# Side-chain edits in a minibinder against methylmalonyl-CoA mutase

The target was the large subunit of bacterial methylmalonyl-CoA mutase, possibly a single domain of it.

Target sequence: MGPLFQTPEEAAKQAVENDVHVVGVSSLAAGHKTLVPQIVNELKKLGREDIMVIVGGVIPAQDYDALYKAGAVAIFGPGTSVSAASIKLMELLLQKFE

Starting binder: GIEDLKVLFKSYGASDDYVEKIYKRISKLSKIDEDQLNQEDVFLFLYMLLSDPDEKELKEFEKAFKENGNGFFIFIKEYTKDEIKLILEILKKQ

This is the structural model for those sequences.
């Protein structure tokens, strides 16, 4: 697990160096609109677009479409059940290996 | 139960030790699932699922997350296809 408060460039480098499947972006203060496109672009620069980006936290419903367009594969907003989120994430990972 | 999972996963070549390891991880998450996490803690949950922290690591992460809620998480734990199937079987039977 990498540091919680990295820049997008640092997070992408760590994700690639550790050969992870998923990078998560946490947003409690509306950082998601900037951070998600930035981390997706940094992963592209490193040739690792295959690493999935997920978003969690306080995400207004109006931002969902933009986040998906920017490259997020899943958004876990307020009221998300832990069990449902776990199942969704595992199903996404399974599809990647098919 | 775990014995049913051991039988199922032996058909994929998994050892009993491996099945027990995954079962314990998911059981730990299920214990927390019921009412310890709110919408702000979704990333705490994902950290627990994907990184399998010990109790000290979890408390340190929770403190840092509550103090600074914007950031990135790198999920280092890798899952094989068979691990994902095992986790799904456990979660869907909860």
């Amino acid at each position: 697990m990498g540091p919680l408060f990295q820049t997008p460039e640092e997070a992408a480098k760590q994700a690639v160096e550790n050969d992870v499947h998923v990078v998560g972006v946490s947003s409690l203060a509306a950082g998601h609109k900037t951070l998600v496109p930035q981390i997706v672009n940094e992963l592209k620069k490193l040739g690792r677009e295959d690493i999935m980006v997920i978003v969690g936290g306080v995400i207004p419903a109006q931002d969902y479409d933009a986040l998906y367009k920017a490259g997020a594969v899943a958004i876990f907003g307020p009221g998300t059940s832990v069990s449902a989120a776990s199942i969704k994430l595992m199903e996404l990972l399974l599809q990647k290996f098919e | 139960g775990i014995e049913d999972l051991k039988v199922l996963f032996k058909s994929y070549g998994a050892s009993d030790d491996y099945v027990e390891k995954i079962y314990k991880r998911i059981s730990k998450l299920s214990k927390i699932d019921e009412d310890q996490l709110n919408q702000e803690d979704v990333f705490l949950f994902l950290y627990m699922l994907l990184s399998d922290p010990d109790e000290k690591e979890l408390k340190e992460f929770e403190k840092a997350f509550k103090e600074n809620g914007n950031g990135f998480f790198i999920f280092i734990k890798e899952y094989t296809k068979d691990e994902i199937k095992l986790i799904l079987e456990i979660l869907k039977k909860q």

All structures and binding outcomes described here were predicted by a model, and none was measured.

## Helix 3, helix 5 and the strand

In trial 1, the binder edits L50P+F73L+L88Q were predicted to be damaging relative to the starting baseline. L50 in helix 3 had packed on target L89, and L88 in helix 5 on target I87, M90 and E91, while strand residue F73 only grazed the target. The variant could not be placed reliably. A helix-breaking proline and a polar replacement for leucine were both plausible causes.

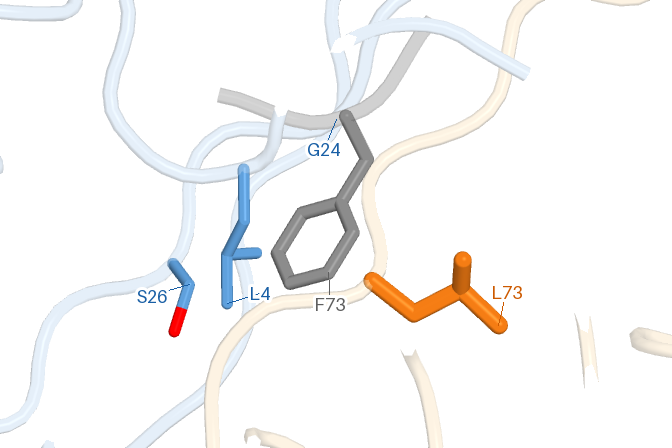
F73L near target L4, G24 and S26, with the variant overlaid on the earlier pose (old side chain gray, new orange, target blue). These views use one predicted model apiece and draw its polar contacts as dashes; the text follows the consensus of the predictions, so the two can differ.

The model also judged Y47L+L88P, in trial 2, less likely to bind. Y47 in helix 3 had rested on target M1, and no dependable pose emerged after the change. Proline lacks the backbone NH that a helix needs and may have distorted helix 5.

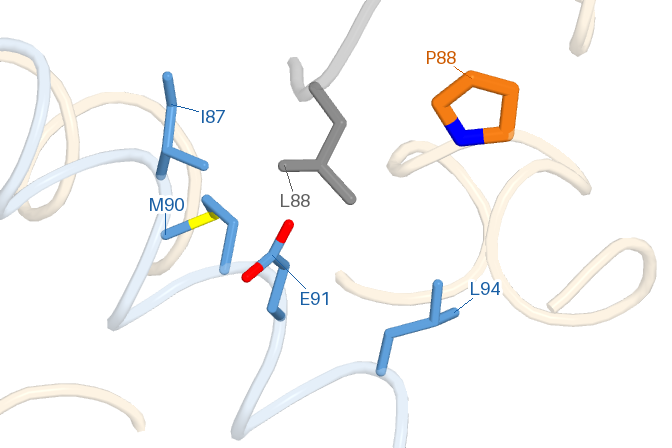
L88P near target I87, M90, E91 and L94, with the variant overlaid on the earlier pose.

Trial 3, A64Q+G69K+N70D, was predicted to be advantageous and became the baseline. Q64 in helix 4 gave up most of alanine's packing on target L4 and F5, but loop residue K69 formed a backbone pairing with target L28. D70 kept asparagine's hydrogen bonds to the backbone of target L28 and A29 and extended them to G31. A carboxylate may suit this loop because it readily accepts bonds from backbone NH groups.

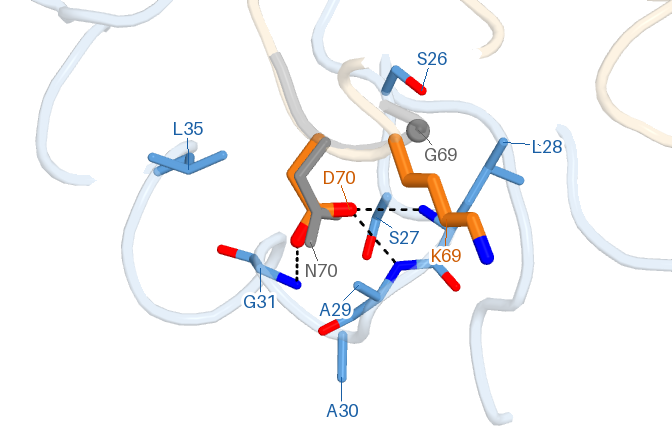
N70D and G69K beside target S26 through G31.

Q39P+F65L+F73V, in trial 4, was more likely to bind by the model and was carried forward. Loop position 39 stayed against target G57, and position 65 in helix 4 kept target L28 while releasing S26. V73 preserved the backbone pairing with target G24 but shed phenylalanine's packing on target L4 and S26. Valine's preference for strands may have outweighed the lost bulk.

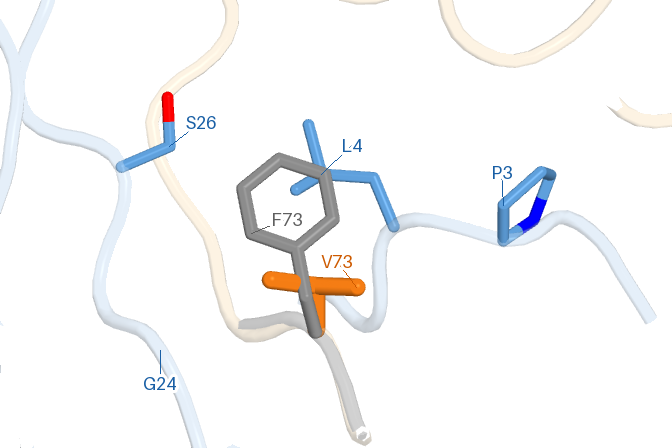
F73V near target P3, L4, G24 and S26.

## The helical faces and adjoining loops

For L50F+K81R, in trial 5, the prediction was damaging. F50 reached beyond target L89 to M90 and L93, whereas R81 in helix 5 kept target F97 but lost L94. Helix 4 also lost packing on target P3 and L4. These mixed changes did not clearly explain the result.

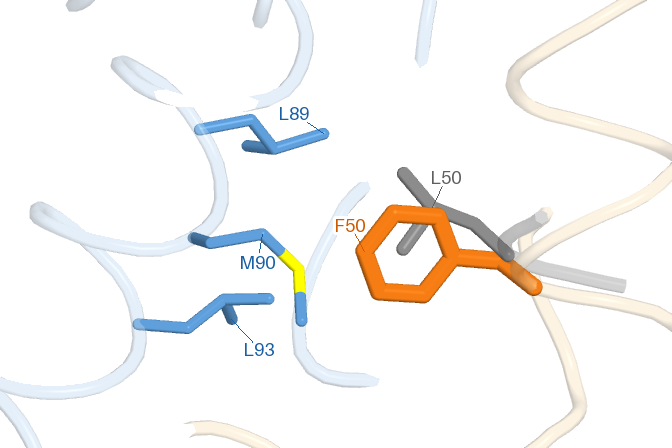
L50F beside target L89, M90 and L93.

Trial 6 introduced F61Y+L65R+F72M, which the model rated less likely to bind. In helix 4, Y61 lost target P3, and R65 moved from target L28 to F5. Strand residue F72 had filled a largely nonpolar pocket including target P8, A11, L35 and I39. M72 left it and switched its backbone pairing from target F5 to S26, suggesting that the strand had slipped.

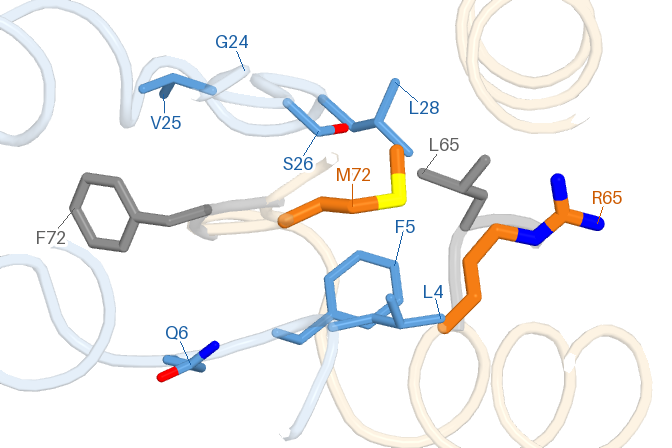
F72M and L65R near target L4, F5, S26 and L28.

Q64I+L91Q, in trial 7, was predicted to be severely damaging. Q64 had hydrogen-bonded to the backbone of target L4, which an isoleucine side chain cannot do. L91 in helix 5 had packed on target S86 and I87, a patch probably less suited to polar glutamine. The model found no credible placement for the variant.

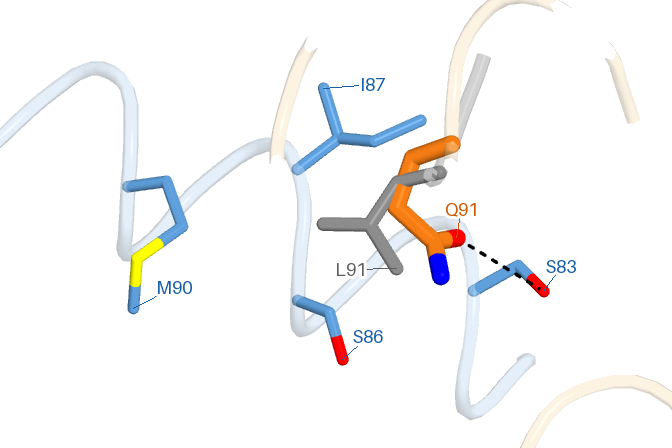
L91Q near target S83, S86, I87 and M90.

Trial 8, E34D+K85L, was predicted to be tolerated, and the baseline stood. Position 34 in helix 2 made no lasting target contact with either acid. Leucine at 85 packed on target L94 as lysine had, so lysine's nonpolar stem was probably sufficient.

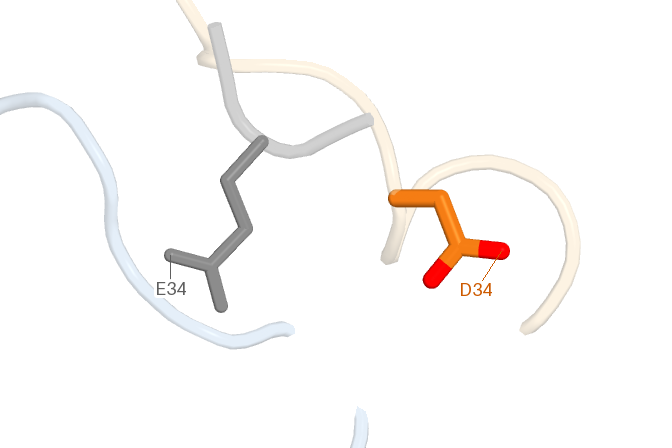
E34D, with the old binder overlaid on the new pose and no target residue close enough to draw.

## The strand and its neighbors

By the model, trial 9's L49K+N68I+F72M was much less likely to bind. Lysine at 49 in helix 3 lost leucine's packing on target M90, while I68 in the loop gained target L4 and Q6. This time M72 kept its pairing with target F5 and most of the pocket. Putting a charge at a nonpolar helix contact was therefore a plausible contributor.

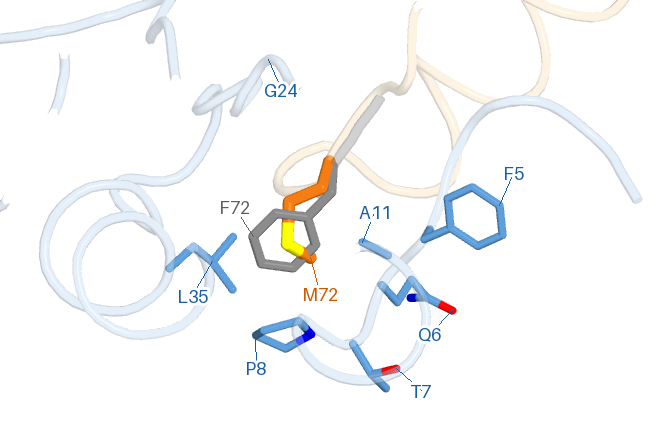
F72M among target F5, P8, A11 and L35.

L49I+F61Y+K69R followed in trial 10 and was predicted to be damaging. I49 merely brushed target M90, and Y61 lost target P3 and nearly all contact with L4. R69 gained hydrogen bonds to the backbone of target L28, but these apparently did not offset the looser helix packing.

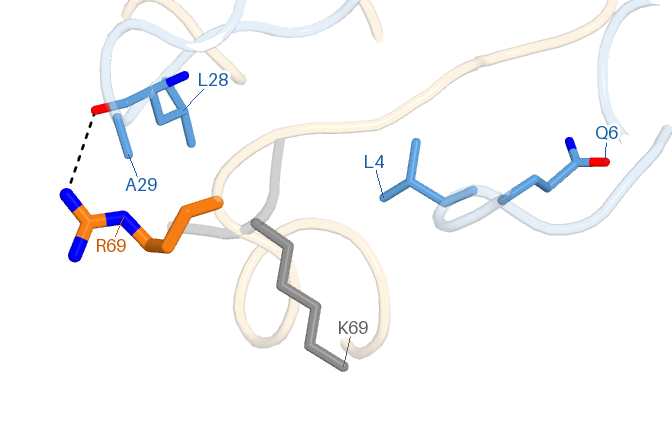
K69R near target L4, Q6, L28 and A29.

In trial 11, F45M+F72H lowered the modelled likelihood of binding. M45 in helix 3 still packed on target V82. H72, however, left the nonpolar pocket, abandoned the pairing with target F5 and hydrogen-bonded to target S26. The more polar ring may have been a poor match for that pocket.

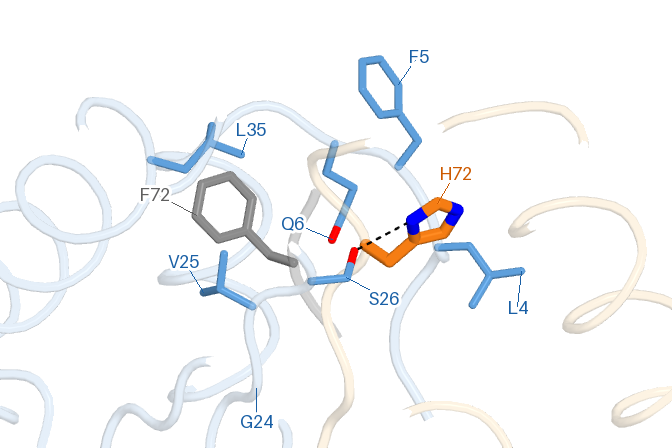
F72H near target L4, F5, S26 and L35.

Trial 12 combined V73Y+F75M+Y79I, with a strongly damaging predicted effect. Y73 paired with target L4 instead of G24 and occupied part of the pocket F72 had held. In the following loop, M75 lost phenylalanine's backbone pairing with target V22 and moved onto target A11, A15 and V20, while position 79 remained marginal. The large tyrosine may have pulled the strand out of register.

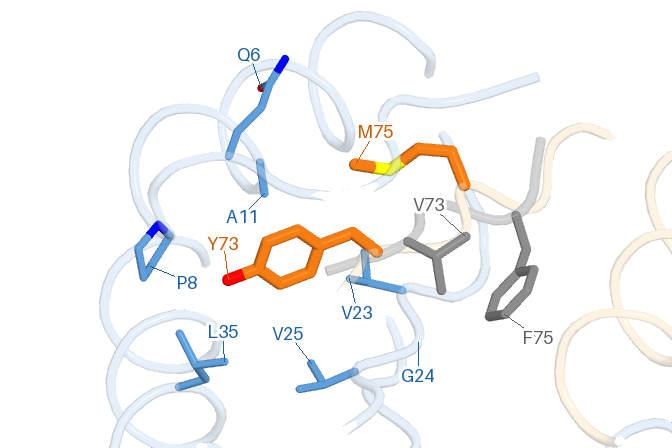
V73Y and F75M near target Q6, A11, V23, G24 and V25.

F72I+I76P, in trial 13, was about as likely to bind as the baseline, by the model, and was not kept. I72 touched less of the pocket than phenylalanine but retained target P8, A11 and I39 and the pairing with target F5. In the loop, P76 lost isoleucine's packing on target N18. Filling the whole pocket thus appeared unnecessary.

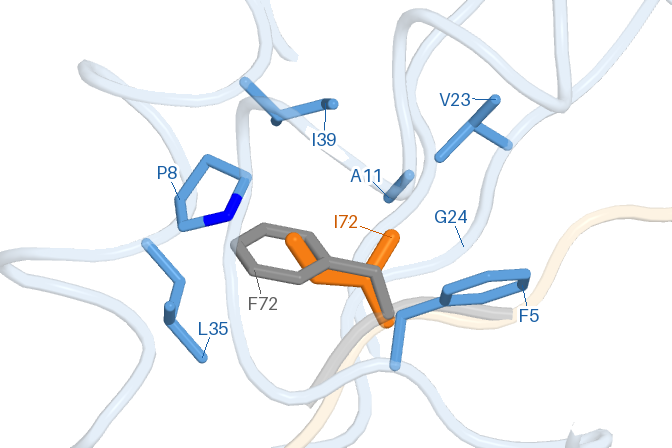
F72I among target F5, P8, A11 and I39.

## The central pockets and flanking helices

In trial 14, F9Y+L46F was predicted to be advantageous and replaced the baseline. Position 9 in helix 1 had no persistent target contact before or after. F46 in helix 3 kept target F76 and L89 and exchanged S86 for I54 and A85. The ring may have filled this hydrophobic site better, although an indirect effect of Y9 could not be excluded.

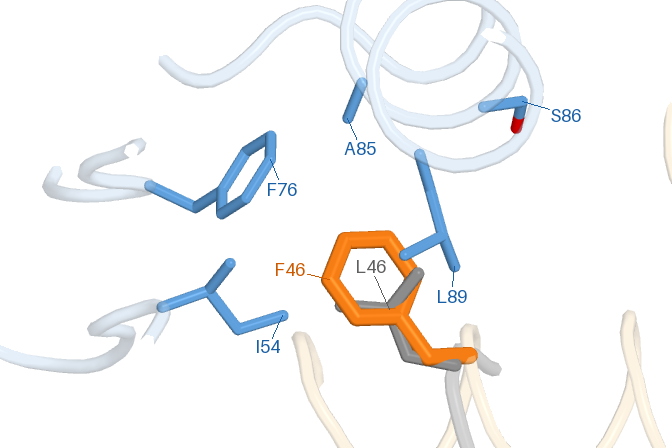
L46F among target I54, F76, A85, S86 and L89.

Trial 15, K21R+F72I, raised the modelled likelihood of binding and was adopted. Position 21 in helix 2 stayed off the interface. I72 again packed on target P8, A11 and I39 and restored the pairing with target F5, which F72 lacked in this baseline. A compact, strand-favoring side chain may have helped. The contrast with trial 13 could have reflected either the background or the accompanying edit.

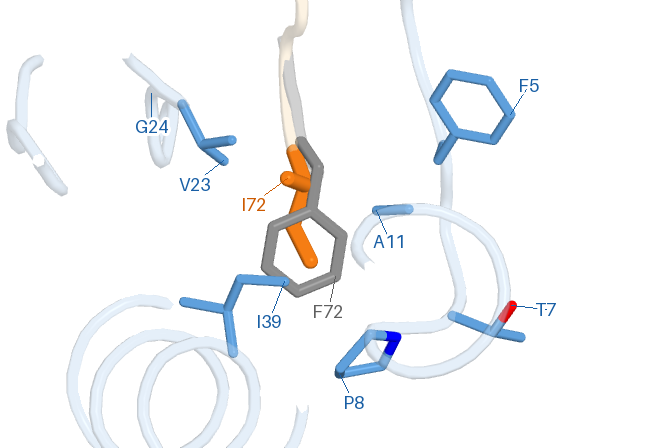
F72I near target F5, T7, P8, A11 and I39.

The helix 3 edits of trial 16, F43Y+F46M, were predicted to be damaging. Y43 gained hydrogen bonds to the backbone of target V25 and G56 but lost packing on target I54 and V55. M46 retained only target F76. The new polar bonds apparently could not replace the lost hydrophobic packing.

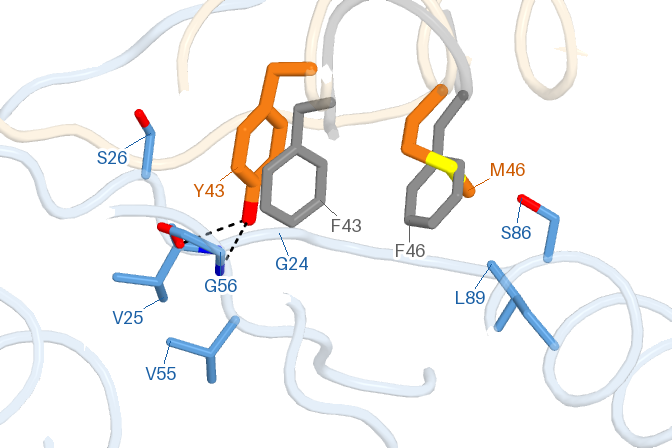
F43Y and F46M near target G24, V25, S26, V55, G56 and L89.

With S30Y+K85E+L88K, in trial 17, the design was less likely to bind by the model. Y30 in helix 2 gained packing on target V82, but E85 lost target L94. K88 shifted onto that residue and away from target I87, M90 and E91. The charged replacements probably suited this mostly nonpolar helix face poorly.

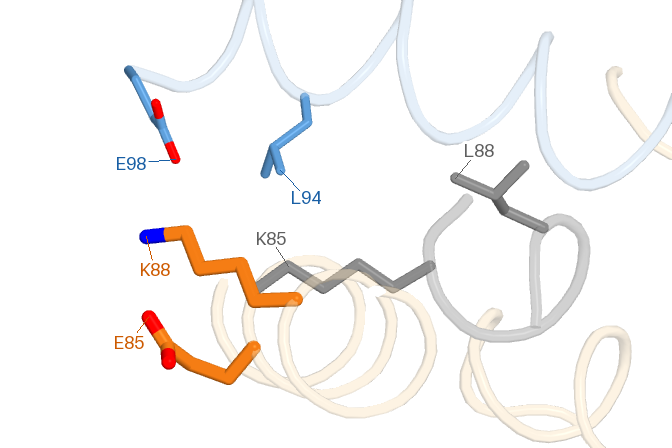
L88K and K85E near target L94 and E98, with the old binder overlaid on the new pose.

## The interface as a whole

The best design came from trial 15 and carried F9Y+K21R+Q39P+L46F+A64Q+F65L+G69K+N70D+F72I+F73V. It was predicted to be far more likely to bind than the start, with a confidently modelled interface.

Final binder: GIEDLKVLYKSYGASDDYVERIYKRISKLSKIDEDQLNPEDVFLFFYMLLSDPDEKELKEFEKQLKENKDGIVIFIKEYTKDEIKLILEILKKQ

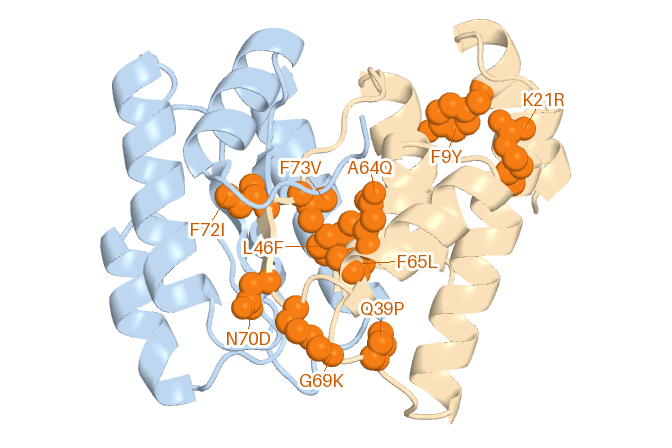
The final complex, with the target pale blue, the binder pale orange and side chains that differ from the start as orange spheres.

Every trial combined edits, so single-position preferences remained inferences. The predictions favored a binder strand held in register, with G71, I72 and V73 pairing with target S26, F5 and G24. Compact, branched hydrophobic residues suited positions 72 and 73, and aspartate at 70 suited the backbone of the target's L28–G31 loop.

They also favored phenylalanines at binder positions 43 and 46, against the target strands at G24–S26 and I54–G56 and the site around target F76 and L89. Binder L50, I84, L88 and L91 supplied aliphatic packing along the target helix from S86 to L94.

The predictions argued against prolines in the contacting helices, polar or charged replacements for leucines 49, 88 and 91, and side chains that displaced the strand. Extra hydrogen bonds were not favored when they came at the expense of hydrophobic packing.